# Editing a two-helix minibinder against a zinc-ribbon protein

The target, a zinc-ribbon domain-containing protein: MSDNYLTVIPTDPYWQPGRDAAERASAALSRILPDDARRGLEAKWHDSVEVVWCGVNLKRILCPRCGAECDPGWWAEAVSQRCDEGFAALVVTVPCCEAETSLNDLVYDWPMGFARFRIEVLYPNRSWLADEELATLADALGHPLRQILIHI

The starting 71-residue binder: NLIIETLKKIKNILLKAMFYIGFAINYLEEEPTEENIKKVEEYMELLREVYYDLMEKIDEIFKLVEEAKKQ

Computed backbone of the complex, before any changes:
């Protein structure tokens, strides 16, 4: 019973567009998608940052400073604690080298992220957007984007 | 509103449960070695703790609802 999502989010987890920018980006994405996938397209604003999890695809999480693999249990707990605070801050101290970093800057082997805004497509009927396609969406939205392919 | 805040905590508790279940699935799909099965046991122990935390928050909801009825 897993769904397949393609989600695009701003690279800054706290950034949100105005309605006109979101409509331009949604229209640009709709032109890229197959006709049937357009029905599943939705732009969402959140009151606070939310985790945009890639589902069961997430295999490894690496420290951006030393490259060591982060313990998934530690990561899940760190996310949960910040979630209880509405992700007001994403700062963590990694256990491998005790460096300070952001949950948003950890190296997720399968991409995922954190955001207060997303454009999400249920059943996109395609894989990853090409670099040029993503750049077109970013230009339409007015902010750099990244993409997440989700299986849940 | 204390009821709403407690419901938000329940939502976050369930999110953590989803992470633990997802990690357990990933260890078994990789290979069901003795080491990976041990990891699954560890995540199921953590999930058990989530279950008790969830039940505690649900009890708090009932208590808050009962107090709200008195006002």

The target site combined helical residues between P72 and D84, strand and loop residues between E50 and K59, and both ends of the chain. All structures and binding effects here were computed, and only experiments could confirm them. Each design was compared with its parent, the best sequence up to that point.

## The two binder helices

The first design carried F19E in helix 1. The starting binder had no reliable placement on the target, so F19 had no known partners. Computed binding went down, and the variant was also unplaced. Trading an aromatic ring for a charge may have removed useful hydrophobic surface.

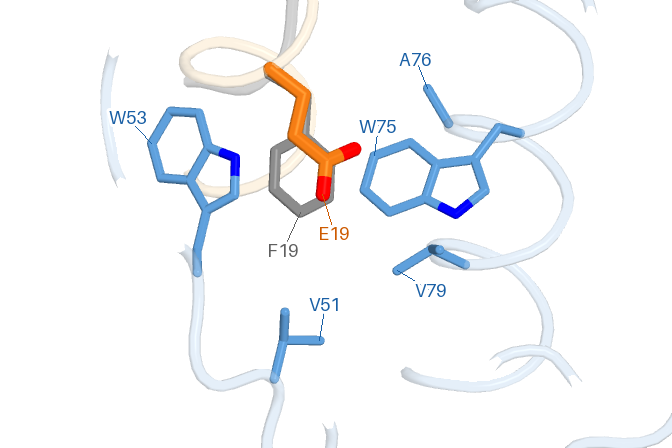
F19E near target V51, W53, W75, A76 and V79, with the old side chain gray, the new one orange and target residues blue. Each close-up shows one of several predicted models, with close polar atoms joined by dashes; the discussion ignores those that don't recur across predictions.

Next came D59E and E60I in helix 2, again with no contacts to go on. The predicted effect was neutral. Lengthening one acid and making its neighbor hydrophobic left the binding mode unresolved.

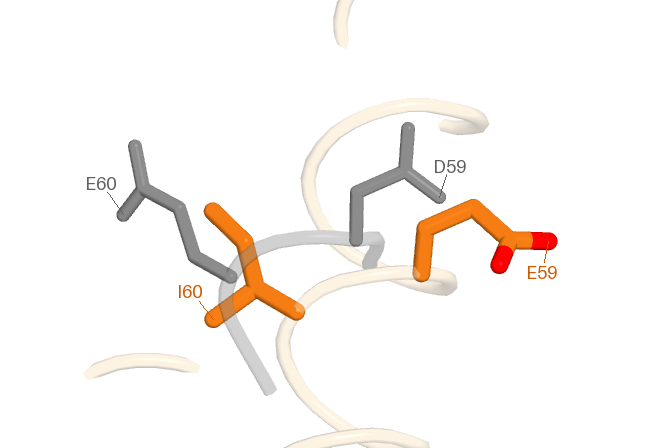
D59E and E60I, with no target residue close enough to draw.

F62Q replaced a helix 2 ring, whose partners were likewise unknown, with a polar amide. Computed binding stayed about level. Q62 made no consistent contact, suggesting it lay outside the interface.

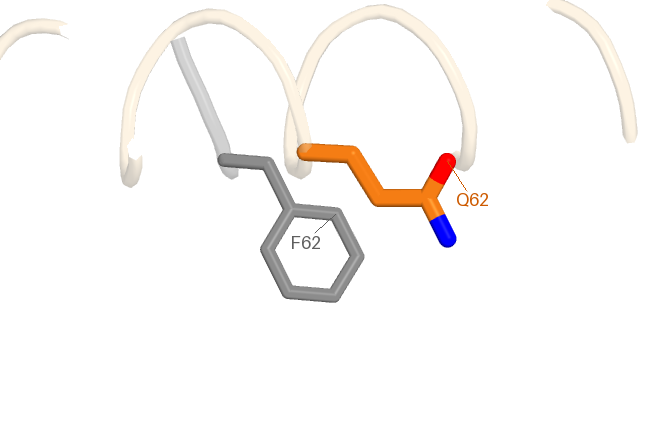
F62Q, with no target residue within drawing range.

A24D put an acid into helix 1 of the still unplaced parent. This made little difference to predicted binding, and D24 found no regular partner on the target.

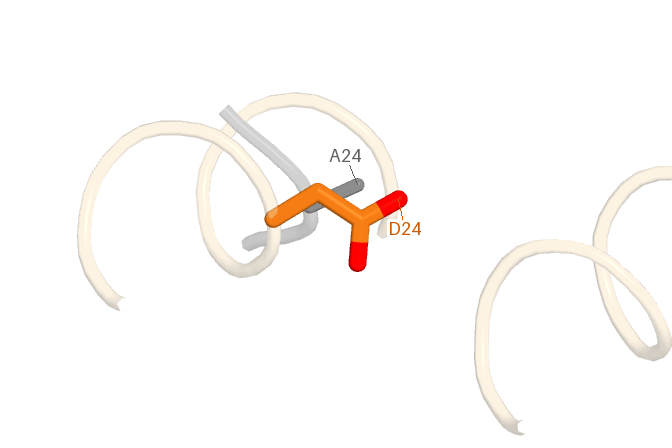
A24D, with no target residue near enough to show.

M18S in helix 1 was paired with L46I in helix 2, and neither old residue had assignable contacts. The predicted effect was positive, making this the new parent. The binder now had a defined pose, with S18 against target W53 and I46 grazing target E77. A small serine may have left room for the bulky tryptophan, although the two edits could not be credited separately.

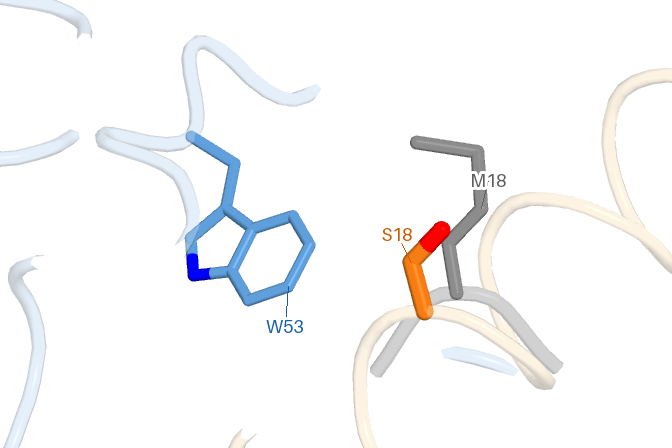
M18S beside target W53.

Y52K changed a helix 2 tyrosine that had no lasting contact in this pose. Computed binding hardly moved. The lysine did not engage the target either, so its charge apparently had nothing to act on.

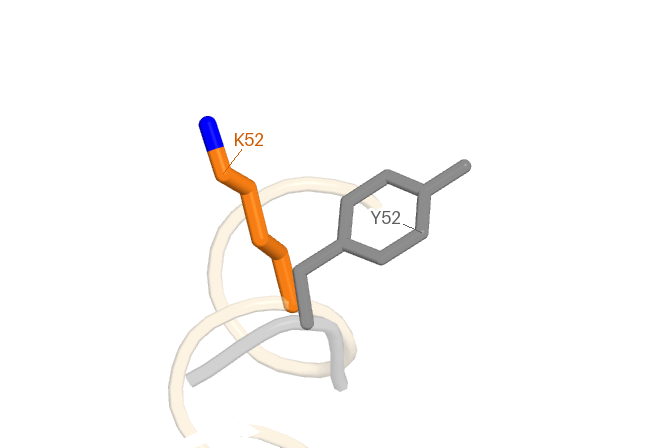
Y52K, with no target residue close enough to appear.

## The face opposite target W53 and E77

F19W and N26Q enlarged two helix 1 residues. F19 had nestled among target W53, W75, A76 and V79, while N26 had hydrogen-bonded to target K59 and the backbone of L58. Computed binding went down sharply, and the pose became uncertain. Tryptophan may have overfilled the hydrophobic patch, or glutamine's extra carbon may have carried its amide past its partners.

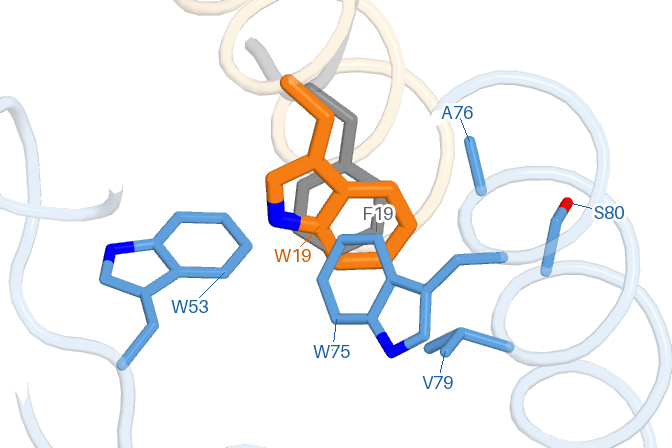
F19W among target W53, W75, A76, V79 and S80.

Another design combined I3V with the reversion I46L. Binder I3 had no regular contact, and I46 only brushed target E77. The predicted effect was negative, with no dependable placement left. Such sparse contacts did not explain the result, though either edit could have altered packing within the binder.

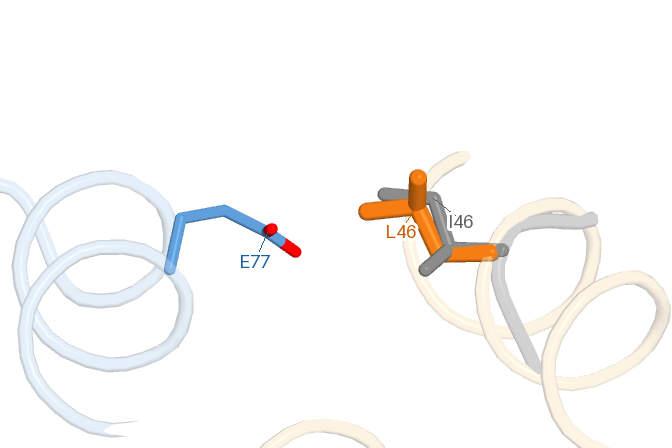
I46L near target E77, with the variant overlaid on the parent's pose.

Y20F and F23H changed two helix 1 aromatics. Y20 had rested on target G73 and A76 and hydrogen-bonded to E77, and F23 had lain against target L58, P72 and W75. The predicted effect was strongly negative, and the model could no longer place the binder. Phenylalanine lacked the hydroxyl for that hydrogen bond, while histidine offered a smaller, more polar ring to nonpolar partners. Either could have mattered.

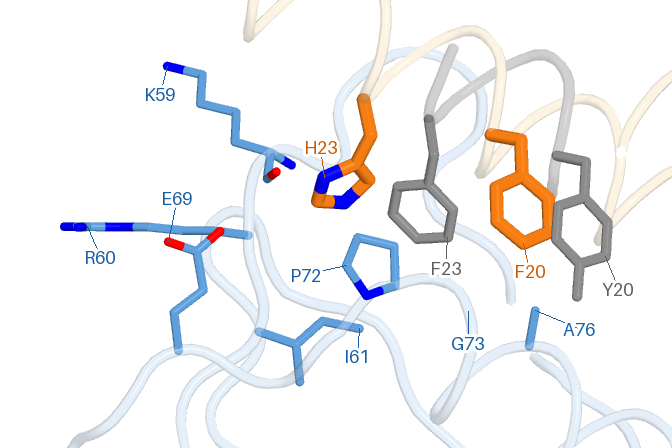
F23H and Y20F, with target K59, R60, I61, E69, P72, G73 and A76.

K16S and E29Q neutralized two helix 1 charges. K16 had formed a salt bridge with target E77 and touched S80, and E29 had paired with target K59. Computed binding went down and the pose was lost. Neither replacement could form a salt bridge, so the charge matching that helped align the helix was probably weakened.

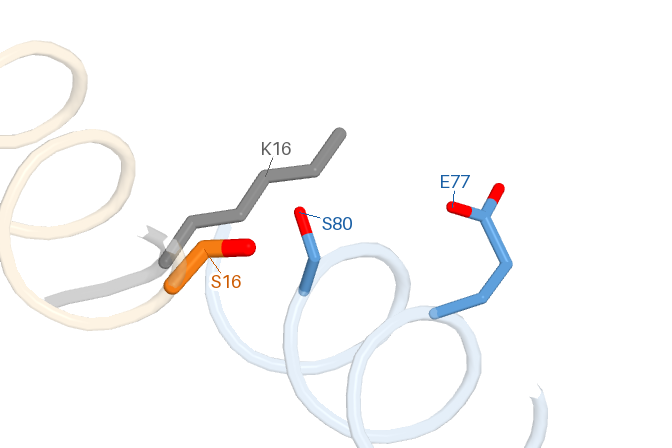
K16S beside target E77 and S80.

The reversion S18M came with Y43H in helix 2. S18 had sat against target W53, and Y43 had hydrogen-bonded to the backbone of target G73. A large drop in computed binding followed, leaving no credible pose. Methionine may have crowded W53, consistent with the unplaced starting binder, but the shorter histidine could also have fallen short of G73.

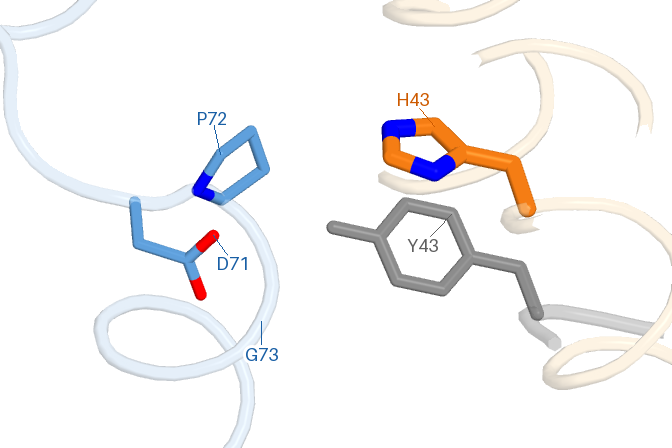
Y43H near target D71, P72 and G73.

L15F and K16N altered neighbors in helix 1, where L15 had contacted target V51 and K16 had held the salt bridge to target E77. Here the predicted effect was very negative, and placement was unreliable. Asparagine, like serine before it, removed the positive charge, and phenylalanine may have been too bulky beside V51.

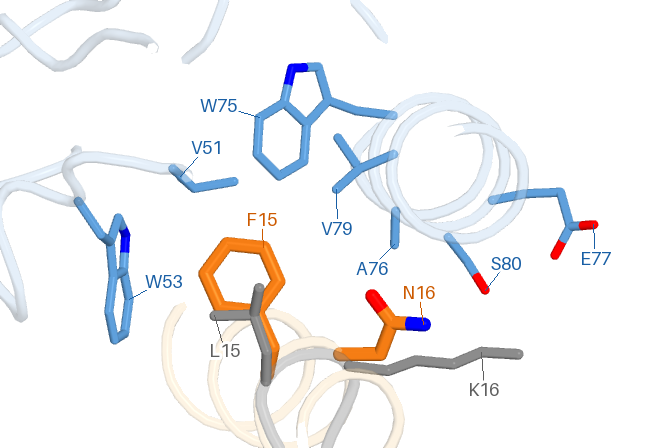
L15F and K16N, with target V51, W53, W75, A76, E77, V79 and S80.

L15E and Y43S revisited the leucine against target V51 and the tyrosine bonded to target G73. Computed binding went far down, again without a settled pose. Glutamate would have put a charge against a nonpolar partner, and serine was probably too short to reach G73. Their individual costs remained unknown.

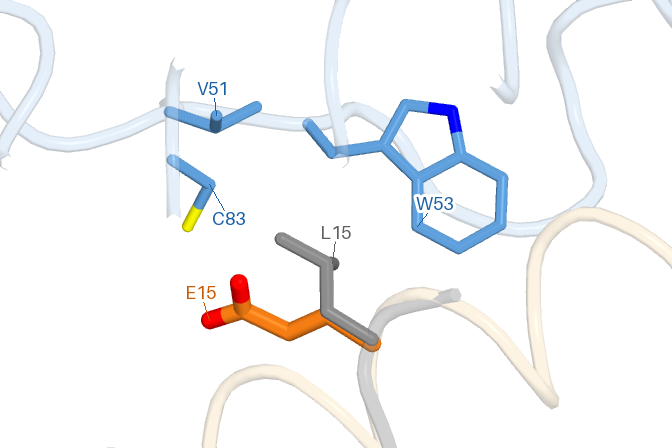
L15E near target V51, W53 and C83, with the variant superimposed on the parent's pose.

## Helix 2 and the interface edges

A24D was tried on the current parent, together with I37K in helix 2. Neither A24 nor I37 had made steady contact with the target. Computed binding went up greatly, and both edits were carried forward.

The new side chains also stayed clear of the target, but the pose shifted. Binder N12 exchanged a hydrogen bond to the backbone of target C83 for hydrogen bonds and packing with S80, while binder F23 lost touch with target L58. The benefit was presumably indirect, perhaps through how the binder's helices sat together. A24D alone had been neutral, but on a different parent, so that did not establish I37K as the cause.

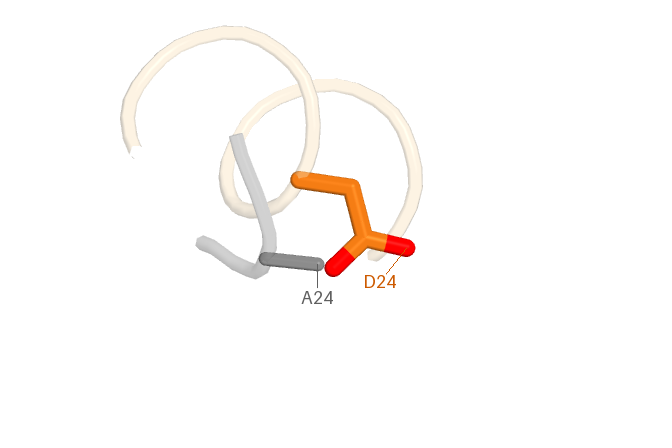
A24D, with no target residue near enough to be drawn.

Y52R followed. In the shifted pose, binder Y52 had lain against target D3, Y5 and I152. The predicted effect was positive, and this design became the parent. R52 gave up Y5 and I152 but packed against D3 and formed a salt bridge with it, which likely explained the gain. Lysine's earlier neutral result came when this position was not engaging the target, so it did not show that arginine was the better cation.

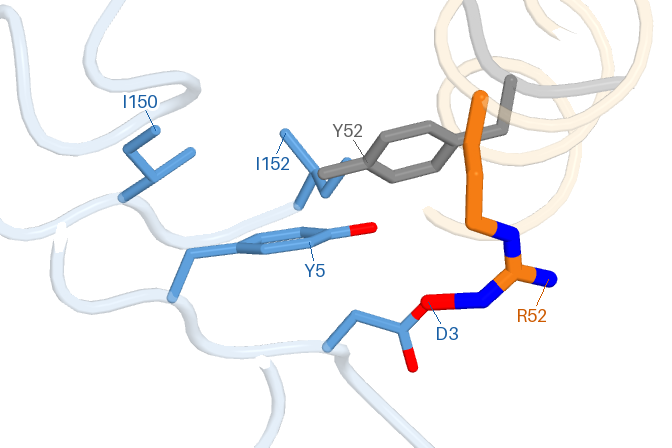
Y52R with target D3, Y5, I150 and I152.

L47Y enlarged a helix 2 leucine that had leaned on target W53. Computed binding went down steeply. The tyrosine kept W53 and added target G55, V56 and I152, so touching more residues did not help. Its ring may have crowded the space or buried a hydroxyl without a partner.

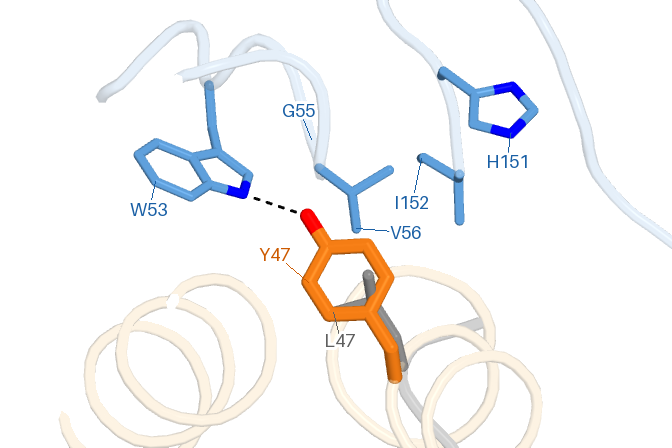
L47Y among target W53, G55, V56, H151 and I152.

N26Y was combined with Y51M. Binder N26 had hydrogen-bonded to target K59 and the L58 backbone, and binder Y51 had packed against target W53 and I152. The predicted effect was heavily negative. Y26 lay against target K59 and R60 without those hydrogen bonds, and M51 made no consistent contact.

The binder also shifted. Its F23 gained target I61, and its Y27 and Y43 reached target P72. However, binder K11 and E29 lost their salt bridges to target E50 and K59, and binder I25 left target V56. The new packing apparently could not replace these contacts, though neither edit could be blamed alone.

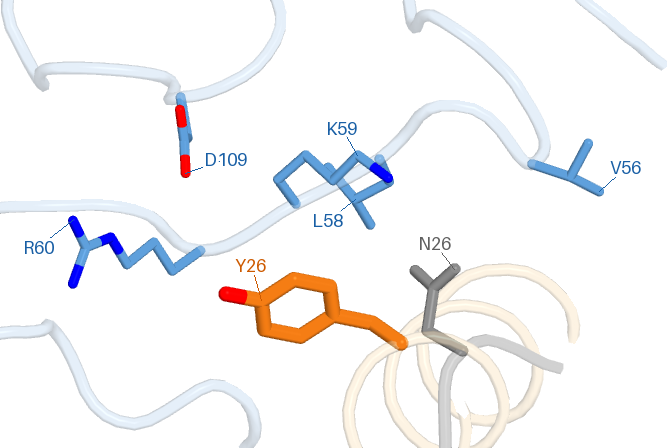
N26Y with target V56, L58, K59, R60 and D109.

## The whole interface

The best design carried M18S, A24D, I37K, L46I and Y52R. Its computed binding was far above that of the start, and its interface was confidently modelled.

Its sequence: NLIIETLKKIKNILLKASFYIGFDINYLEEEPTEENKKKVEEYMEILREVYRDLMEKIDEIFKLVEEAKKQ

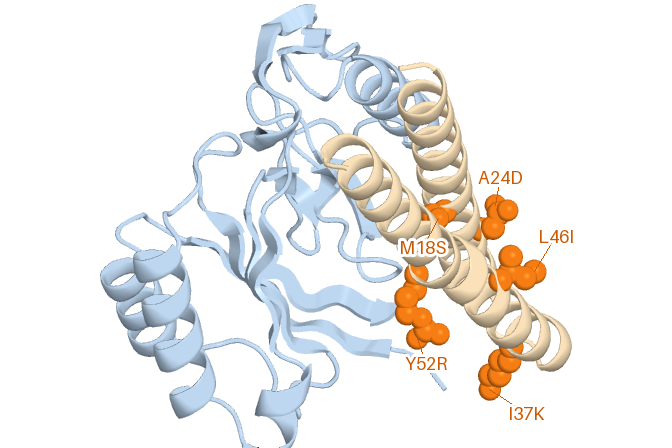
The final complex, with the target pale blue, the binder pale orange and side chains that differ from the start as orange spheres.

The predictions favored a hydrophobic center built around target W53 and W75. Binder F19 and F23 supplied aromatic rings, L47 and Y51 covered W53, and a small S18 fitted beside it. Binder L15 met target V51, and Y20 met target G73 and A76.

Around this center, they favored matched charges, with binder K11, K16, E29 and R52 facing target E50, E77, K59 and D3, respectively. Short amides at binder N12 and N26 provided hydrogen bonds, and binder R48 bonded to the backbone at both target termini. The modelled fit also benefited from the D24 and K37 pair, away from the contact surface.

The predictions argued against extra bulk at binder position 47 and an acid at 19. Paired edits suggested, less certainly, avoiding larger residues at 15, 18, 19 and 26, an acid at 15, the loss of charge at 16 or 29, and the replacement of Y20, F23, Y43 or Y51.